# Reshaping a nanobody against the protease Prp

Our target is Prp, a ribosomal processing cysteine protease from Heliobacteriaceae. The site we will look at spans a helical stretch and the neighbouring strands and loops.

Target sequence: MVKVTVYVDERQRILGFQALGHAGAAPRGQDVVCAGVSALTLSAVNGLEHFLGAEATEVSAPKPGNLSCLLRDPLAPEAAQTAQIILETMVLGLQQIAEVYPPFLHVEKRRCVPC

Starting nanobody: QVQLVESGGGLVQAGGSLRLSCAASGAPISRLAVTWFRQAPGKEREFVAAVSARFGITTYLPSVKGRFTISRDNAKNTVYLQMSSLKPEDTAVYYCGGIPSYYDKDSDWYYYWGQGTQVTVSS

A model of the two together, with the target as the first chain:
């Protein structure tokens, strides 16, 4: 099972995420989910870095199938809005996968004021 | 508060049919992705079938595909699992679970469970 944890503040704004279990050899049926999660999460990271710069995020991938991304420091209002659009788009896609493939992907929300 | 209540279980002979119901209250069923699981004694809970909230996409455990049909009736606020060609290995407690779509960003994305309904298939 792939697990994505979405970290939010007290106003439900996304601070970042962690994706676990989306890499390596996967059983039949789960390999499609792993590919979809990888595409959505890496596109979000790449979009944040492309539009806001590498300094806007802290990205960690210590091993295959473990990706985390946290927004750094308070962003200017326009940059913060761009970050939310990118991250919310990622979550919409992940949730769609989870609704179609419930045994293979779990997406959860966690309140994390100090991340 | 969202609640899910299963019904329609019972005893049936092999080759028979049953229709399980998962009735929702506290939220429209159209805003829930609904999944049926089953658990036989001494076994882990097993995925059976699911219907997505937004597009009604259905997914089935391979061993029940072609025998079971999941469907949603928004007017009755209920999801059904039509089971046919039942086999003794289908004997289990059947649970429906529901999770709100992300489009309700104020939800906690909590997985709501029913209490289960027993299905027994005799040989």
């Amino acid at each position: 099972m792939v697990k994505v944890t979405v970290y939010v503040d007290e106003r439900q704004r996304i601070l970042g995420f962690q994706a676990l279990g989306h890499a390596g050899a996967a059983p039949r049926g789960q390999d499609v989910v792993c590919a979809g999660v990888s595409a959505l999460t890496l596109s979000a990271v790449n979009g944040l870095e492309h539009f806001l710069g590498a300094e806007a995020t802290e990205v960690s991938a210590p091993k295959p199938g473990n990706l985390s991304c946290l927004l750094r420091d308070p962003l200017a209002p326009e940059a913060a809005q761009t970050a939310q659009i990118i991250l919310e788009t990622m979550v919409l896609g992940l949730q769609q996968i989870a609704e179609v493939y419930p045994p293979f992907l779990h997406v959860e929300k966690r309140r994390c004021v100090p991340c | 508060q969202v609640q899910l209540v299963e019904s329609g279980g019972g005893l049936v002979q092999a080759g028979g049919s049953l229709r399980l119901s998962c009735a929702a209250s506290g939220a429209p069923i159209s805003r829930l992705a609904v999944t049926w699981f089953r658990q036989a004694p001494g076994k882990e809970r097993e995925f059976v079938a699911a219907v997505s909230a937004r597009f009604g996409i259905t997914t089935y455990l391979p061993s029940v595909k072609g025998r079971f049909t999941i469907s949603r009736d928004n007017a009755k606020n209920t999801v059904y699992l039509q089971m046919s060609s039942l086999k003794p290995e289908d004997t289990a407690v059947y649970y429906c679970g529901g999770i709100p779509s992300y489009y309700d960003k104020d939800s906690d994305w909590y997985y709501y469970w029913g209490q289960g309904t027993q299905v027994t298939v005799s040989s």

Every structure and binding outcome here is computed, and none is measured. Each candidate makes one or two swaps in the best nanobody so far, which we will call the reference. Residues are numbered sequentially along each chain, with no antibody scheme.

## Candidate 1: Asp108Tyr/Trp109Tyr

We begin with two tyrosines in CDR3, the third binding loop. The starting nanobody has no reliable placement on Prp, so we cannot say what the old residues touch. The predicted effect is negative. The variant is equally hard to place, leaving no contacts to explain why.

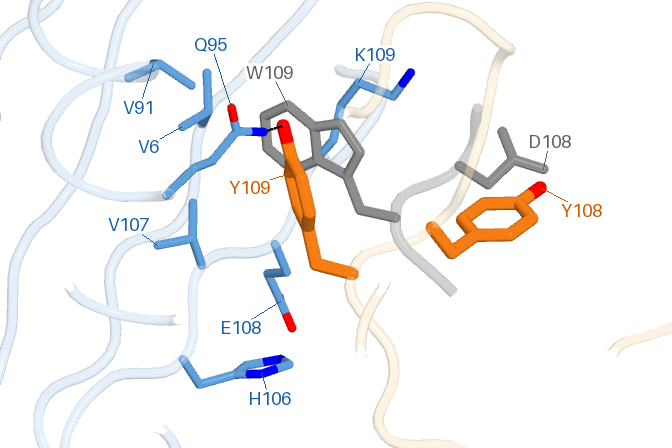
Asp108Tyr/Trp109Tyr, with old side chains gray, new ones orange, and target residues, including Val6, Val91 and Lys109, blue. These views use one predicted model apiece and draw its polar contacts as dashes; only those that persist from model to model count as bonds in the text.

## Candidate 2: Ser52Thr

In CDR2, a serine with no known partner keeps its hydroxyl and gains a methyl group. We expect a weaker binder. Its position on the target remains uncertain, and so does the cause.

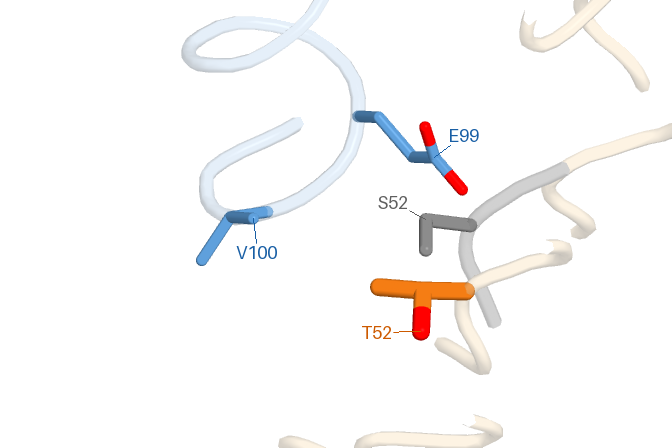
Ser52Thr beside target Glu99 and Val100.

## Candidate 3: Ser101Arg/Trp109Gln

Back in CDR3, still without known contacts, one swap adds positive charge and the other trades an aromatic ring system for an amide. The modelled interface deteriorates. No dependable arrangement emerges to tell us why.

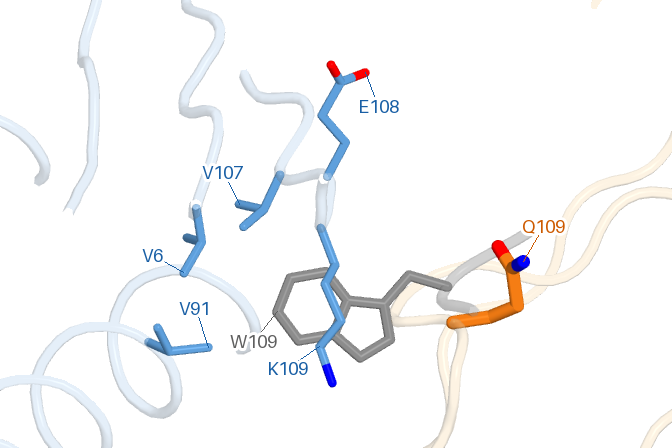
Trp109Gln with target Val6, Val91, Val107, Glu108 and Lys109.

## Candidate 4: Asp108Gly

Glycine removes an acidic CDR3 side chain, whose partners are unknown, and frees the backbone. This is predicted to be damaging, again with no structural explanation. The starting nanobody remains our reference.

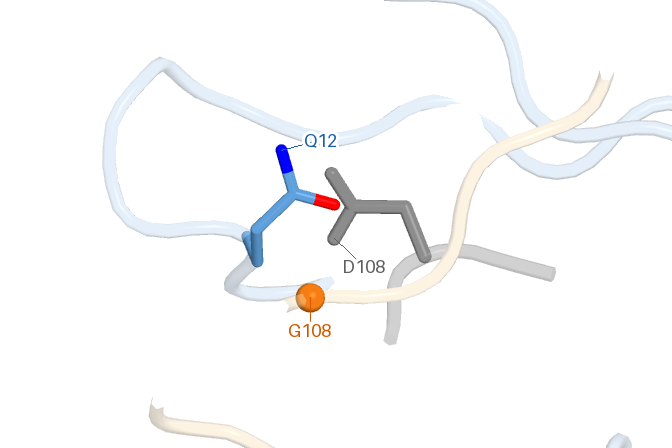
Asp108Gly near target Gln12, with the old binder laid onto the new pose.

## Candidate 5: Ser52Asp/Ile99Gln

Here CDR2 gains an acid, and a hydrophobic CDR3 residue becomes an amide. Neither old residue has an assignable partner. The modelled interface improves, and this becomes the reference.

We now have a well-defined complex. Binder Asp52 hydrogen-bonds to target Gln96 and rests against target Glu99, despite their like charges. Binder Gln99 hydrogen-bonds to target Gln95. Polar partners for these adjacent helix glutamines plausibly anchor the nanobody, though we cannot divide the credit between the swaps.

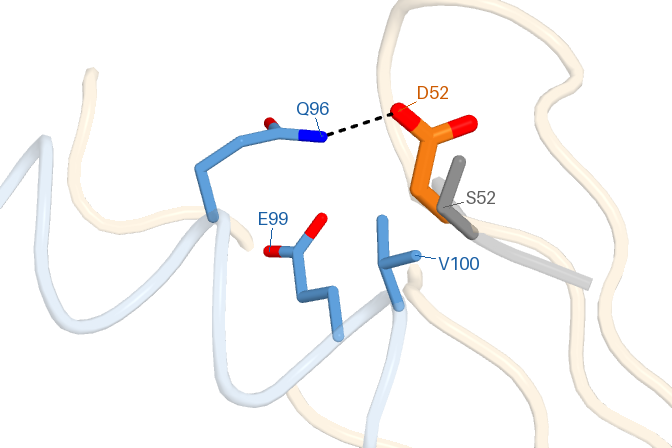
Ser52Asp with target Gln96, Glu99 and Val100.

## Candidate 6: Thr59Asp

Thr59, in CDR2, hydrogen-bonds to the backbone of target Val100. An aspartate here is predicted to destabilize the complex severely, and the defined placement disappears. Threonine's hydroxyl can donate a hydrogen bond, whereas a charged aspartate cannot, which may be the problem.

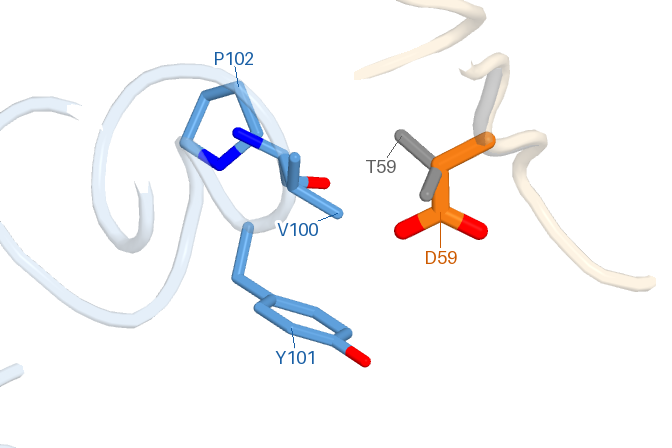
Thr59Asp laid onto the earlier pose, near target Val100, Tyr101 and Pro102.

## Candidate 7: Ala33Phe/Gln99Asn

Ala33 in CDR1 lies against target Glu99, and binder Gln99 bonds to target Gln95. With the first enlarged and the second shortened, the predicted effect is strongly negative. The nanobody has no clear position. The ring may crowd the helix, or the shorter amide may fail to reach its partner.

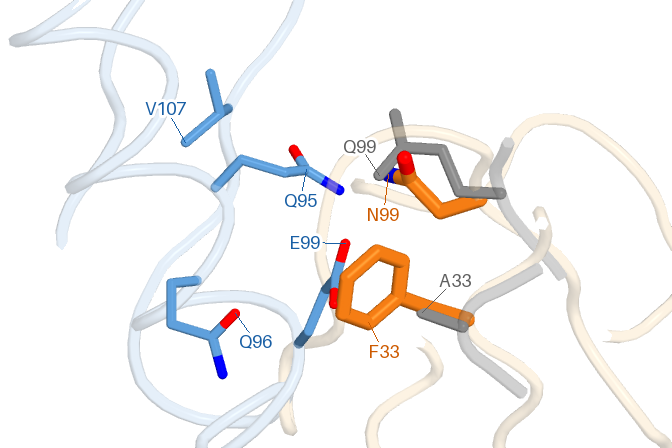
Ala33Phe/Gln99Asn laid onto the earlier pose, near target Gln95, Gln96 and Glu99.

## Candidate 8: Tyr102Lys

Tyr102 in CDR3 leans on target Val91 and Gln95. A flexible, positive lysine in its place is predicted to be tolerated, with no real gain, so we keep the reference.

The lysine finds no lasting partner. Elsewhere, binder Thr59 picks up target Tyr101, while binder Lys105 loses its salt bridge to target Glu88 and meets target Gln12. These gains and losses may roughly cancel.

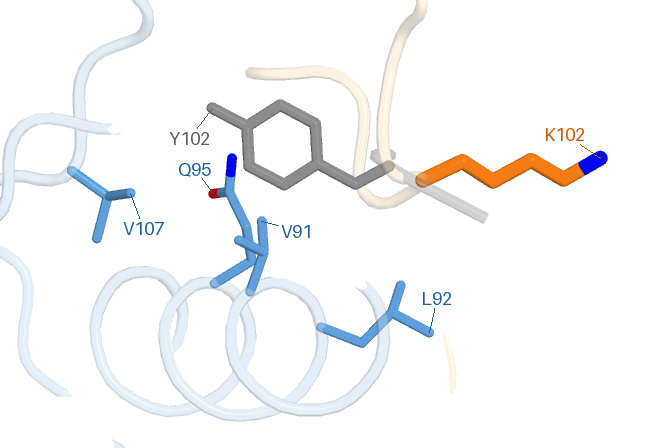
Tyr102Lys with target Val91, Leu92, Gln95 and Val107.

## Candidate 9: Asp52Tyr/Phe55Asn

Both of these CDR2 residues meet target Gln96, Asp52 by a hydrogen bond and Phe55 by packing. The aspartate also touches target Glu99. After the swaps, we expect a much weaker binder. No convincing complex remains, perhaps because both contacts to that glutamine are disturbed at once.

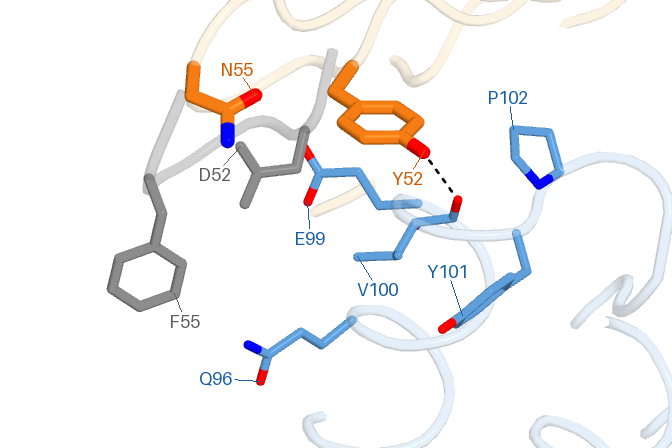
Asp52Tyr/Phe55Asn near target Gln96, Glu99 and Val100.

## Candidate 10: Thr59Val

Valine keeps the shape of binder Thr59, the backbone partner of target Val100, but has a methyl in place of the hydroxyl. The modelled interface deteriorates sharply and loses its definition. Since size hardly changes, this points to the hydrogen bond, in agreement with the aspartate result.

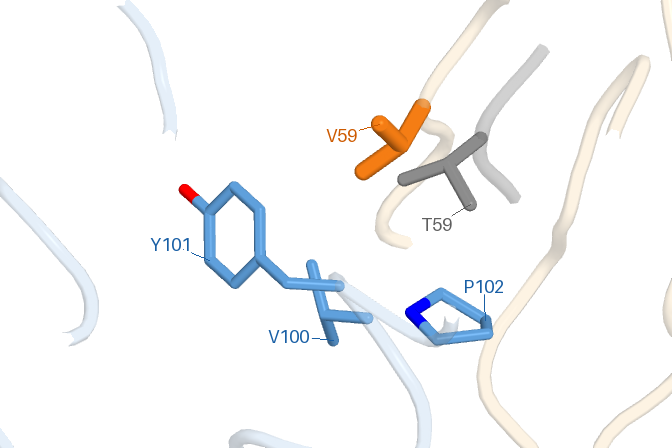
Thr59Val beside target Val100, Tyr101 and Pro102.

## Candidate 11: Thr35Met/Asp52Arg

Thr35 in CDR1 touches target Pro102, while binder Asp52 engages target Gln96 and Glu99. Both side chains lengthen, and the second reverses its charge. The pair is predicted to be very damaging, with no trustworthy placement. Arginine might seem a natural match for the glutamate, but its bulk, or the methionine's, may outweigh any attraction.

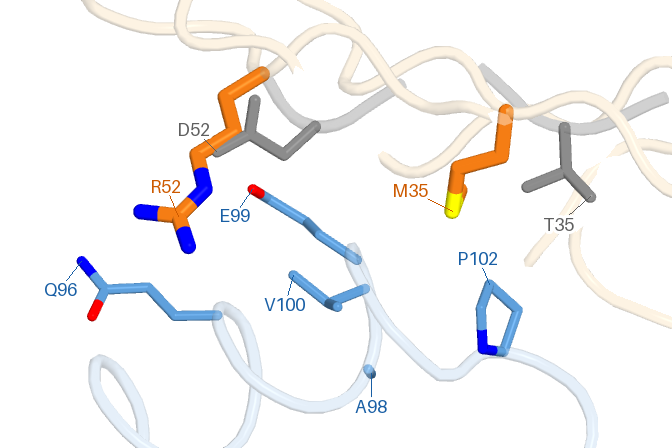
Thr35Met/Asp52Arg near target Gln96, Glu99 and Pro102.

## Candidate 12: Asp52His/Trp109Tyr

Histidine replaces the aspartate bonded to target Gln96. Tyrosine replaces CDR3's Trp109, which spreads across target Val6, Val91, Glu108 and Lys109. Together they are predicted to destabilize the complex greatly, leaving no contacts we can trust. The smaller ring may cover that patch poorly, though the histidine could equally be responsible.

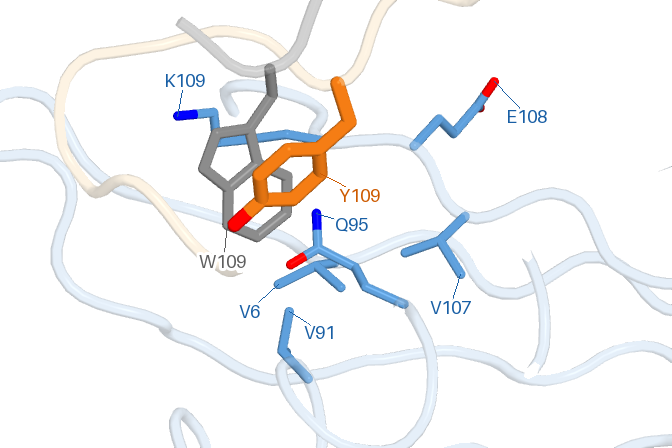
Trp109Tyr with target Val6, Val91, Glu108 and Lys109.

## Candidate 13: Ile57Trp/Thr59Ala

These CDR2 residues share target Val100: Ile57 sits against it, and Thr59 bonds to its backbone. The predicted effect of the swaps is heavily negative, and the binding geometry becomes uncertain. Losing the hydroxyl could suffice, judging by the earlier swaps there, so we learn little about the tryptophan.

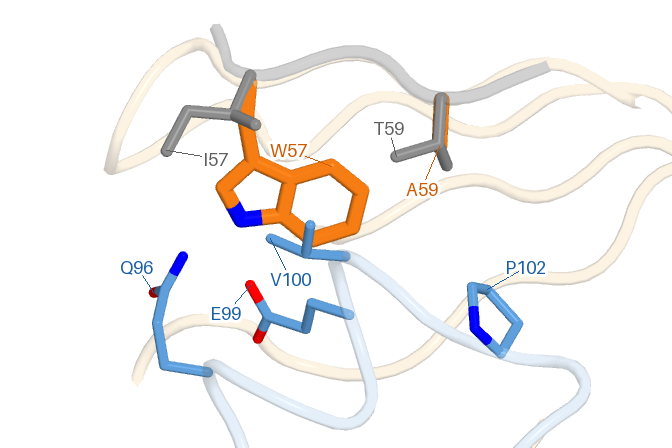
Ile57Trp/Thr59Ala laid onto the earlier pose, near target Gln96, Val100 and Pro102.

## Candidate 14: Pro100His/Trp109Met

In CDR3, Pro100 only grazes target Gln95, while Trp109 covers target Val91 and the neighbouring strands. With histidine and methionine there, the nanobody is expected to be a far weaker binder. It cannot be placed reliably. Methionine may be a poor substitute for a broad, flat ring, but its effect is not isolated.

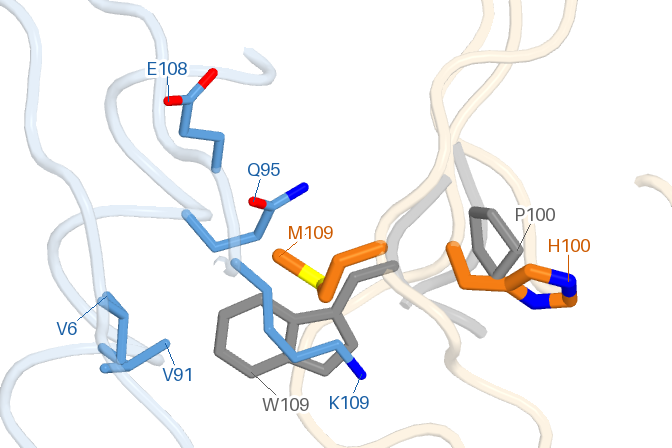
Pro100His/Trp109Met laid onto the earlier pose, near target Val6, Val91, Gln95 and Lys109.

## Candidate 15: Ser107Asp

Ser107 in CDR3 just brushes target Lys109. With an acid here, the modelled interface is essentially unchanged in quality, and the swap is not kept. The aspartate residue makes a backbone hydrogen bond to that lysine, but no salt bridge appears, which may be why it adds so little.

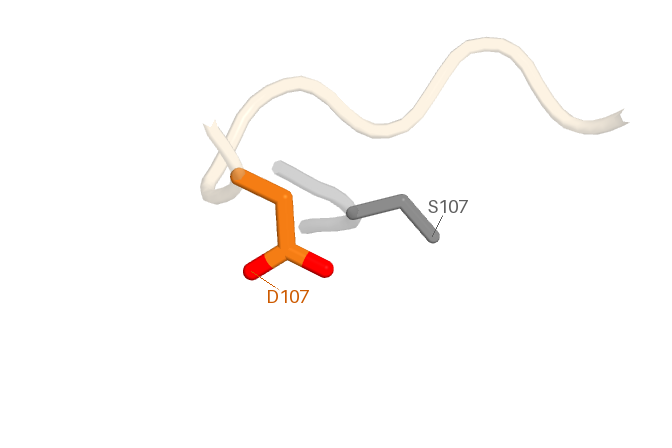
Ser107Asp, with no target residue close enough to draw.

## Candidate 16: Asp104Tyr/Tyr110Glu

One CDR3 position goes from acid to aromatic, and another does the reverse. Neither old residue holds a consistent contact with Prp. The pair is predicted to be advantageous and enters the reference.

The new residues make no persistent contact either, and binder Lys105 loses its salt bridge to target Glu88. The contacts do not explain this gain.

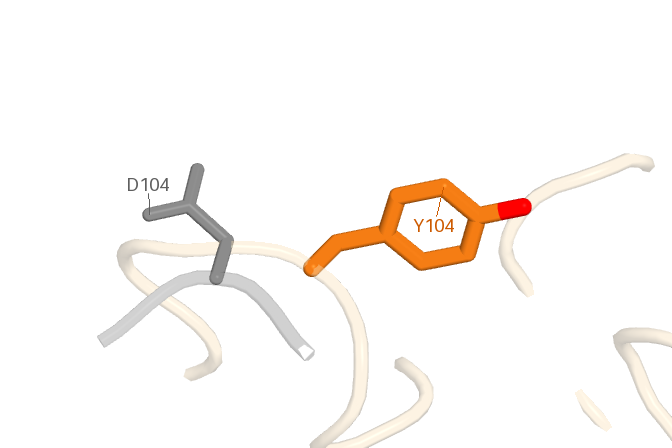
Asp104Tyr, with no target residue within drawing range.

## Candidate 17: Ala53Tyr

Ala53 in CDR2 makes a backbone hydrogen bond to target Glu99. With tyrosine in its place, the modelled interface deteriorates badly, and no clear arrangement survives. Tyrosine has the same backbone groups, so the likely trouble is a side chain too large for this close approach.

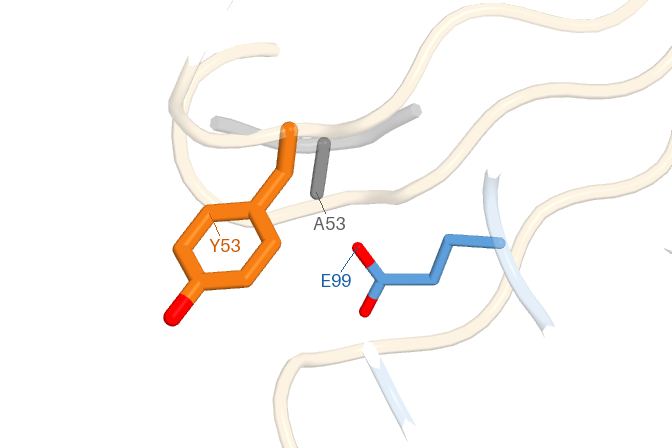
Ala53Tyr beside target Glu99.

## Candidate 18: Arg54Leu/Tyr102Ile

Arg54 in CDR2 has no regular target partner, whereas binder Tyr102 now lies across target Val91, Leu92 and Gln95. Making both aliphatic is predicted to be highly damaging, and the placement becomes unreliable. Since lysine was tolerated at binder position 102, ring loss alone is a doubtful explanation. Isoleucine's branching may fit poorly, or the arginine may matter indirectly.

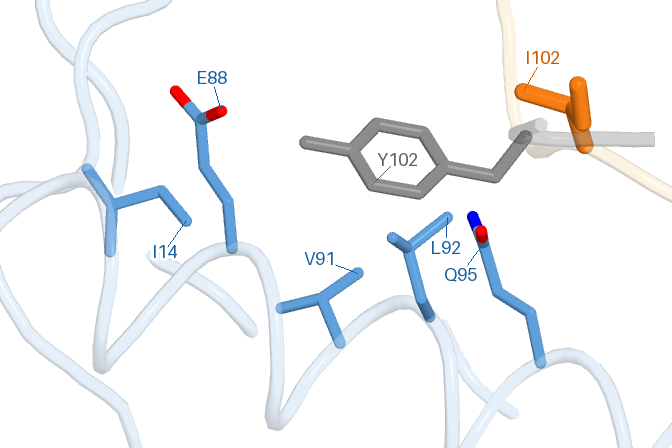
Tyr102Ile near target Val91, Leu92 and Gln95.

## Candidate 19: Pro100Ile

In the current reference, CDR3's Pro100 has no sustained contact with Prp. Isoleucine here is predicted to stabilize the complex, and we carry it forward. It finds no regular partner either, so the contacts offer no explanation. Releasing proline's backbone constraint may help the loop settle.

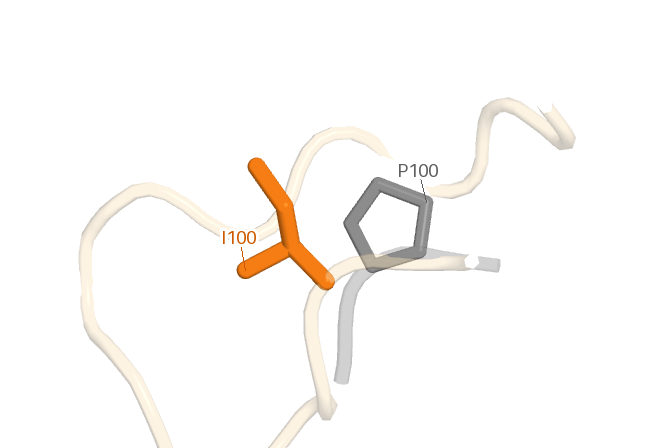
Pro100Ile, with no target residue near enough to show.

## What Prp wants from a binder

Our best design is candidate 19, carrying Ser52Asp/Ile99Gln/Pro100Ile/Asp104Tyr/Tyr110Glu. It has a confidently modelled interface and is expected to be a far stronger binder than the start.

Final sequence: QVQLVESGGGLVQAGGSLRLSCAASGAPISRLAVTWFRQAPGKEREFVAAVDARFGITTYLPSVKGRFTISRDNAKNTVYLQMSSLKPEDTAVYYCGGQISYYYKDSDWEYYWGQGTQVTVSS

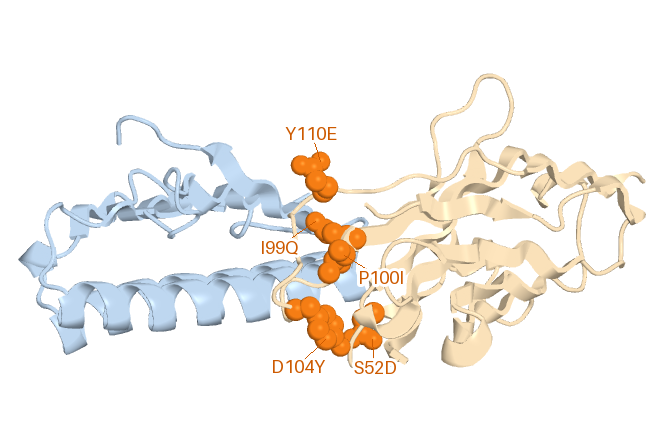
The final complex, with the target pale blue, the binder pale orange, and side chains that differ from the start as orange spheres.

The predictions favor hydrogen-bonding partners along the target helix. Binder Asp52 bonds to target Gln96, binder Ala53 and Ser101 to target Glu99, and binder Thr59 to the backbone of target Val100. Binder Gln99 arrives with the first defined complex, although its bond to target Gln95 is not among the final contacts.

Around these bonds, they favor aromatic and nonpolar packing. Binder Trp109 covers target Val6, Val91 and Val107 through Lys109. The nanobody's Phe55, Ile57 and Tyr102 line the helix, while its Ala50 and framework Phe47 meet the target loop at Pro102.

The clearest things to avoid, because single swaps test them, are losing the hydroxyl at binder position 59 and placing a bulky ring at 53. Paired swaps also caution against large residues at 33 and 52, and against replacing the tryptophan at 109. Finally, the predictions reward some CDR3 swaps that make no steady contact with Prp, so the loop positions between the contacts deserve attention too.